Q: The target is a putative endonuclease from Pelagibacterium: MGAQRYYYVYILASGIGGTLYVGVTNDLFRRIGEHRDKAVAGFTRAYDVERLVYYETHESIDGAIEREKRLKRWRRGWKVQLIEEQNPNWVDLFAGLRP

The starting binder is a nanobody: AVQLQASGGGFVQPGGSLRLSCAASGFSVSLFAMGWFRQAPGKEREFVSYITGALGVTYYADSVKGRFTISRDNSKNTVYLQMNSLRAEDTATYYCAKAYAFTPGNPEGAVTYWGQGTQVTVSS

Predicted structure:
């Protein structure tokens, strides 16, 4: 069996109850690191959204892209519910990504 | 290839216990939401329990809360359902499922793979 490629649909927050950003990537650790590096380098409002509060794993790139598009259309309350059902304290999940 | 092998079903008297196992291959159970569903004859399939991939947060249907416990062993790539204080109404075929997310209002909506079922029968 060949190596399985994974795609991640994720939600960043500027803090508990803060501004949400939905994205998709094939390399979650690197992508979130990039968001955080931009925030540290002084890129302000657009890049203050750096806390990884949710992610989900997909085996299909088309499925991941469709899911990302669907989540972007969700009203905020639905995204908050999704986050809190799996991460009720909005813990930053980035540290857990390291092998 | 993705496979889910459910086992551990059987016949048990009311008040008894069973432990279901769902051995997974082709993916890591720690990366996905994993769940148990059940279907009794003449009824629609219903949600029983989920465990989320990232933080291992668990969820239970109201009808089983306090009696059933979902868990996983990442080293064996296996998810378990410990069923205690079993009742006749728990009689069903139990299915293990892999999902990309847990969605409380539509728990089946994110399921990408269903395992075979294992029969649980609770009878005097």
């Amino acid at each position: 069996m060949g190596a399985q490629r994974y795609y991640y649909v994720y939600i960043l927050a500027s803090g508990i109850g803060g501004t949400l950003y939905v994205g998709v990537t094939n390399d979650l650790f690197r992508r979130i690191g990039e968001h955080r590096d931009k925030a540290v380098a002084g890129f302000t409002r657009a890049y203050d959204v750096e806390r990884l509060v949710y992610y989900e794993t997909h085996e299909s790139i088309d499925g991941a892209i469709e899911r990302e598009k669907r989540l972007k259309r969700w009203r905020r309350g639905w995204k908050v519910q999704l986050i809190e059902e799996q991460n009720p304290n909005w813990v930053d999940l980035f540290a857990g990504l390291r092998p | 290839a993705v496979q889910l092998q459910a086992s551990g079903g059987g016949f048990v008297q009311p008040g008894g216990s069973l432990r279901l196992s769902c051995a997974a291959s082709g993916f890591s159970v720690s990366l996905f939401a994993m769940g148990w569903f059940r279907q009794a004859p003449g009824k629609e399939r219903e949600f029983v329990s989920y465990i989320t991939g990232a933080l291992g947060v668990t969820y239970y249907a109201d009808s089983v809360k306090g009696r059933f416990t979902i868990s996983r062993d990442n080293s064996k790539n296996t998810v378990y359902l410990q069923m205690n204080s079993l009742r006749a109404e728990d009689t069903a075929t139990y299915y293990c499922a892999k999902a990309y997310a847990f969605t409380p209002g539509n728990p089946e909506g994110a399921v990408t793979y269903w395992g075979q079922g294992t029969q649980v029968t609770v009878s005097s």

Where do they meet?

A: The site spans the target's Y54–H58 strand, helical residues including R67, E85 and Q86, and loop residues such as Y6, E59 and L93. Numbering runs sequentially along each chain, without an antibody scheme. All structures and effects here are computed, and no binding has been measured.

Q: With the starting nanobody as parent, tell me what A101L does to affinity.

A: It lowers predicted affinity. In CDR3, A101 only grazes target Y54, E56, R67 and Q86. Leucine may be too bulky there, but the variant has no reliable pose to confirm that.

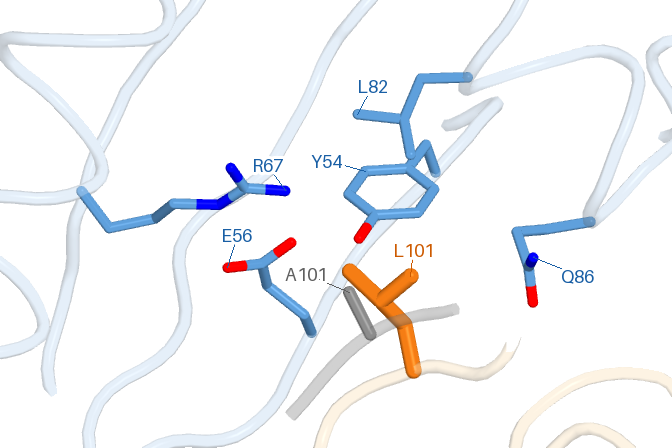
A101L near target Y54, E56, R67 and Q86, with the old side chain gray, the new one orange and target residues blue. Each close-up shows one of several predicted models, with close polar atoms joined by dashes; the text goes by what most predictions agree on, which may be fewer bonds.

Q: What is the expected effect of L31Q on binding?

A: It is expected to diminish binding. L31 in CDR1 rests against target Y6 and T57, and its backbone hydrogen-bonds to T57. The variant cannot be placed confidently; polar glutamine may be a poor partner for the tyrosine ring.

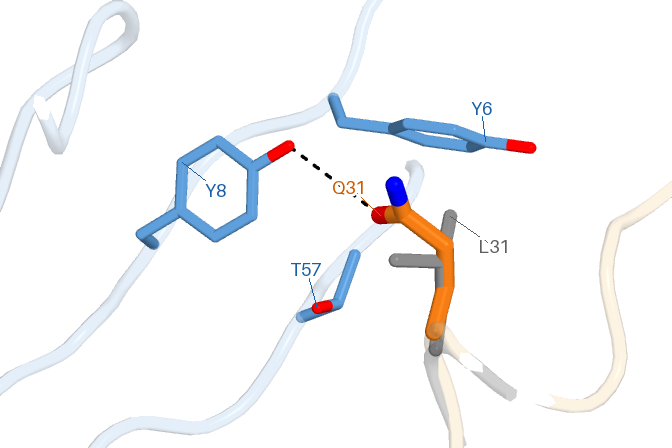
L31Q beside target Y6, Y8 and T57.

Q: Does Y100R compromise recognition of the target?

A: Yes, predicted recognition suffers. Y100 in CDR3 lies against target E56, H58 and R67. Arginine removes the ring and could repel R67, though its placement is uncertain.

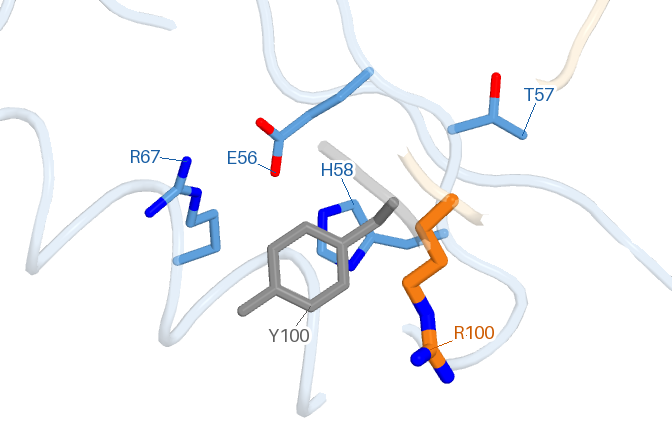
Y100R with target E56, H58 and R67.

Q: Tell me what L55V does to affinity.

A: It lowers modelled affinity. L55 in CDR2 contacts target loop residues N87 and L93. Valine is shorter and branches near the backbone, so it may not reach them, but no dependable pose emerges.

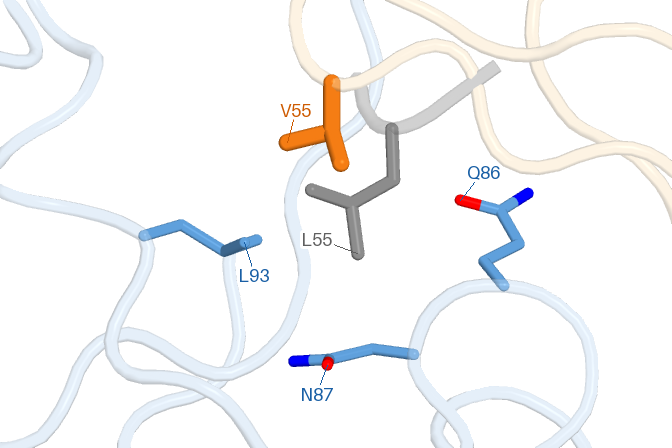
L55V near target N87 and L93.

Q: How is L31F expected to affect binding?

A: It is expected to weaken it, and the binding geometry becomes uncertain. Since glutamine also loses here, the patch at target Y6 and T57 seems to prefer a medium-sized aliphatic side chain.

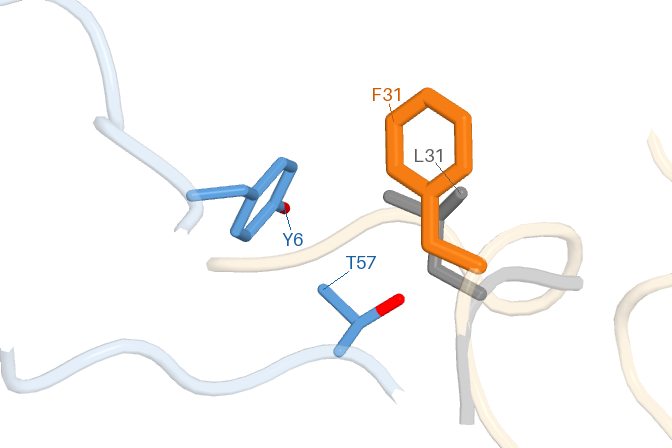
L31F beside target Y6 and T57.

Q: Does L55Q compromise recognition?

A: No, predicted recognition is about the same, and the parent stays. Glutamine keeps the contact with target L93 while losing N87. Set beside valine, this suggests reach or shape matters more here than hydrophobicity.

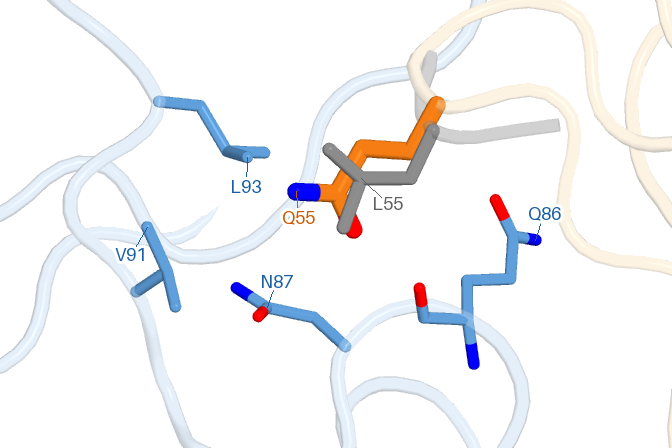
L55Q with target N87, V91 and L93.

Q: What does F32H do to affinity?

A: It sharply lowers predicted affinity. F32 in CDR1 sits against target Y6, T57 and E59. Histidine's smaller, more polar ring may cover that surface poorly, although its contacts are unresolved.

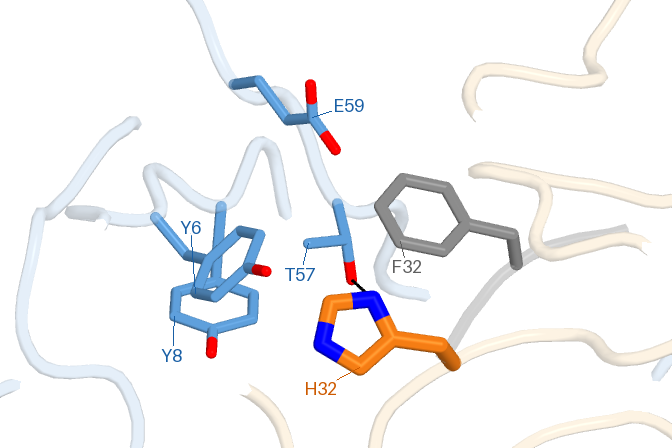
F32H near target Y6, T57 and E59.

Q: What is the expected effect of V57N with Y100H?

A: They are expected to diminish binding. In the parent, CDR2's V57 meets target Q86, and Y100 meets target E56, H58 and R67. Both substitutions reduce nonpolar surface, but the pose is unreliable and neither can be blamed alone.

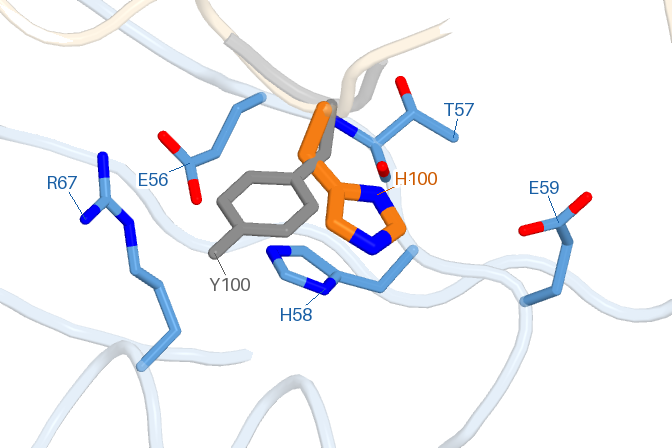
Y100H with target E56, H58 and R67.

Q: Does F32G compromise recognition?

A: Yes, severely, in the prediction. Glycine removes the side chain that meets target Y6, T57 and E59, and no clear pose remains. Together with histidine, this points to a need for a large hydrophobic ring.

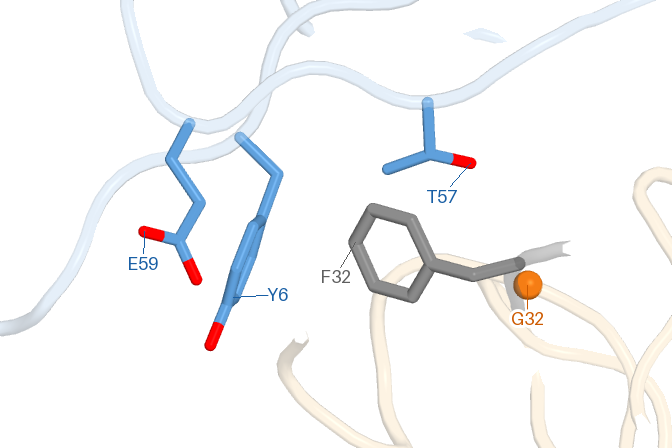
F32G beside target Y6, T57 and E59.

Q: Tell me what G53Q does to affinity.

A: It greatly raises predicted affinity, and this variant becomes the parent. G53 in CDR2 has no lasting target contact, whereas glutamine hydrogen-bonds to the backbone of target Y55. Its amide apparently reaches a free polar group on the strand, and replacing glycine may also steady the loop.

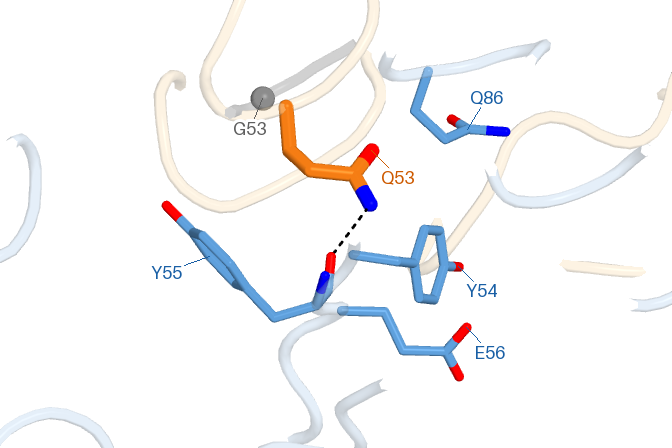
G53Q near target Y54, Y55 and E56.

Q: What should Y59F with Y100R do to binding?

A: They are expected to diminish it greatly. At CDR2 position 59, phenylalanine still touches target E85 but lacks the hydroxyl to bond with its backbone. Binder R100 keeps target H58 while losing E56 and R67.

Elsewhere, binder L31 loses packing against target T57, and binder F32 against target E59, although binder F102 gains a backbone hydrogen bond to target Q86. Y100R alone is unfavorable in the earlier parent; the cost of Y59F is not isolated.

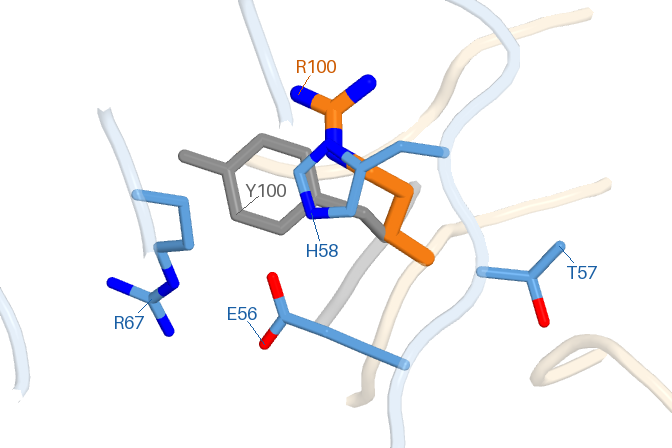
Y100R beside target E56, H58 and R67.

Q: Does Q53R compromise recognition?

A: Yes, predicted recognition falls steeply. The amide that bonds to the backbone of target Y55 gives way to a longer, charged group, with no trustworthy pose. Simply having a side chain here is apparently not enough.

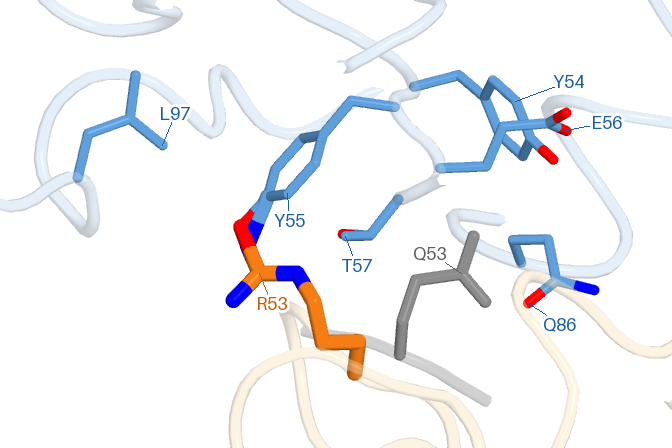
Q53R with target Y54, Y55 and E56.

Q: What does T52A do to affinity?

A: It lowers computed affinity. Threonine and alanine at this CDR2 position both contact target Q86, so the contacts do not explain the loss.

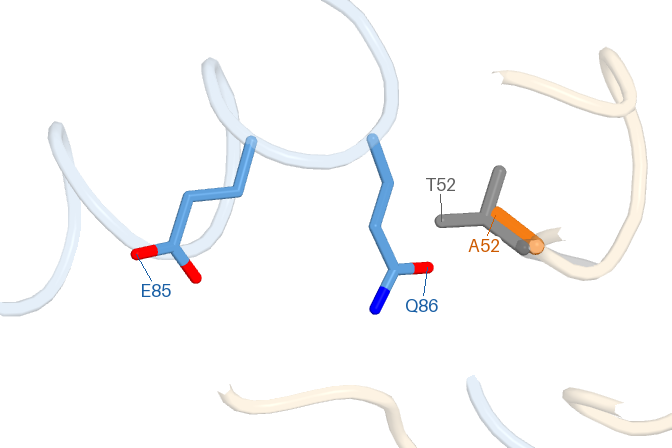
T52A near target E85 and Q86.

Q: What is the expected effect of V57P?

A: Much weaker binding is expected. In this parent, V57 only brushes target E85, Q86 and P88, while proline settles against Q86. That closer contact does not account for the drop; proline's constrained backbone may distort CDR2.

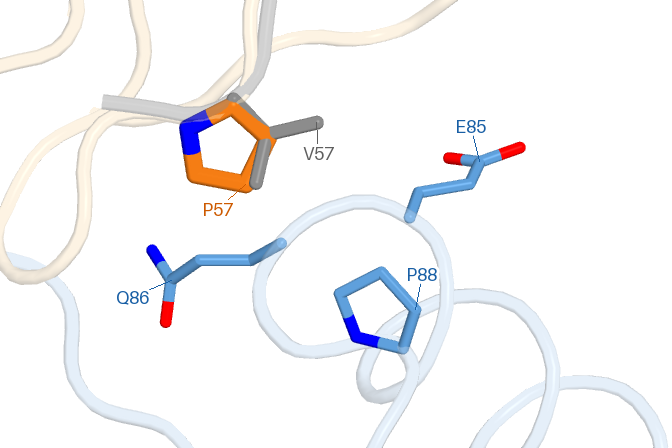
V57P beside target E85, Q86 and P88.

Q: Does A54I with P104S compromise recognition?

A: No, predicted recognition improves, and both substitutions enter the parent. In CDR2, isoleucine lies against target Y55 as alanine does, offering more nonpolar surface. In CDR3, serine replaces proline's packing against target E85 with side-chain and backbone hydrogen bonds; it has a hydroxyl and a backbone NH that proline lacks.

Binder F102 also gains a backbone hydrogen bond to target Q86, and binder Y100 trades target R67 for T57. Neither substitution can be credited separately.

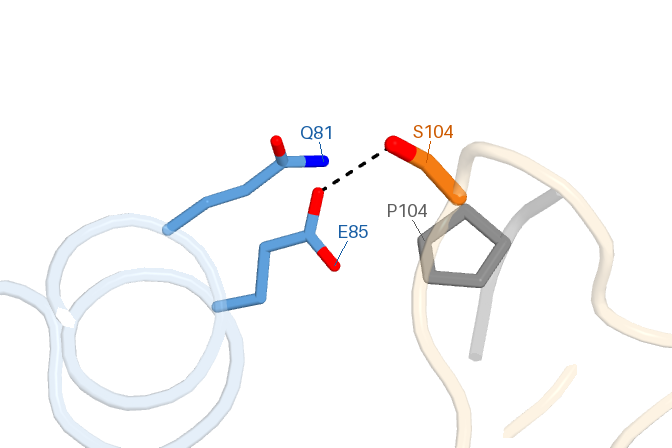
P104S with target Q81 and E85.

Q: Tell me what G105S does to affinity.

A: It lowers predicted affinity. G105 in CDR3 makes no consistent contact, and serine only skims target Q81. Binder I54 picks up target Y54, while binder Y100 loses target T57. These shifts give no clear cause, though the loop may need glycine's flexibility.

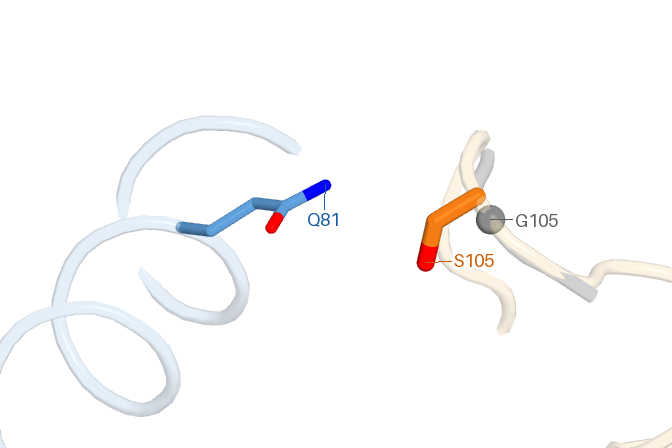
G105S near target Q81.

Q: How is T103M expected to affect binding?

A: It is expected to enhance binding, and it is kept. T103 in CDR3 lightly touches target L82 and E85; methionine extends that light contact to R67 and W74. Binder Y100 gains target E56 and R67 while losing T57, and binder S104 adds a hydrogen bond to target Q81. The benefit may partly come from better-seated neighbors.

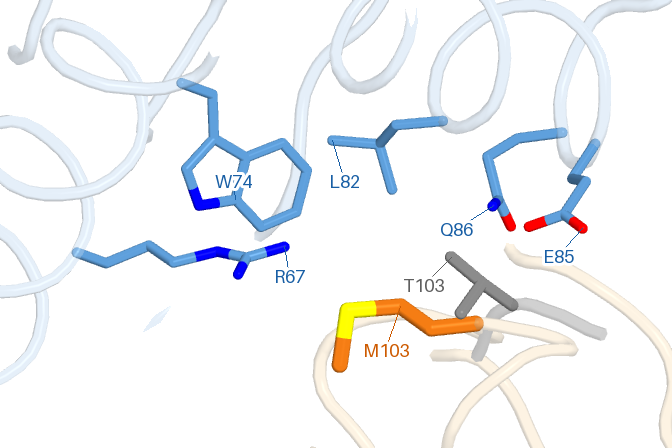
T103M among target R67, W74, L82 and E85.

Q: Which variant ranks highest overall?

A: The one carrying G53Q, A54I, T103M and P104S, which ranks far above the start and has a confidently predicted interface. Its sequence is: AVQLQASGGGFVQPGGSLRLSCAASGFSVSLFAMGWFRQAPGKEREFVSYITQILGVTYYADSVKGRFTISRDNSKNTVYLQMNSLRAEDTATYYCAKAYAFMSGNPEGAVTYWGQGTQVTVSS

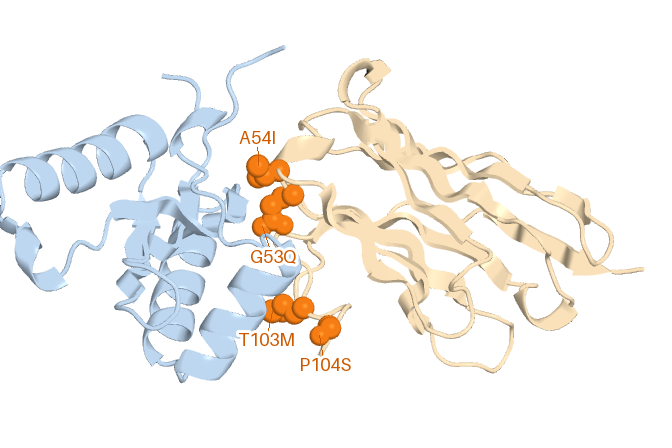
The final complex, with the target pale blue, the binder pale orange and side chains differing from the start as orange spheres.

Q: What does this target want from a binder?

A: The predictions favor hydrogen bonds surrounded by well-fitted packing. Along the target strand and its adjoining loops, they favor the binder's aliphatic L31, aromatic F32 and Y100, and an amide at 53 that reaches the backbone of target Y55. Binder K98 adds a salt bridge to target E59, though no variant tests it.

Around target E85 and Q86, they favor keeping binder T52 and Y59, with methionine at 103 and the pairing of hydrogen-bonding S104 with nonpolar I54. Binder position 55 accepts leucine or glutamine.

In the binder, they disfavor glutamine or phenylalanine at 31, histidine or glycine at 32, alanine at 52, arginine at 53 or 100, valine at 55, proline at 57, and the larger replacements tried for A101 and G105.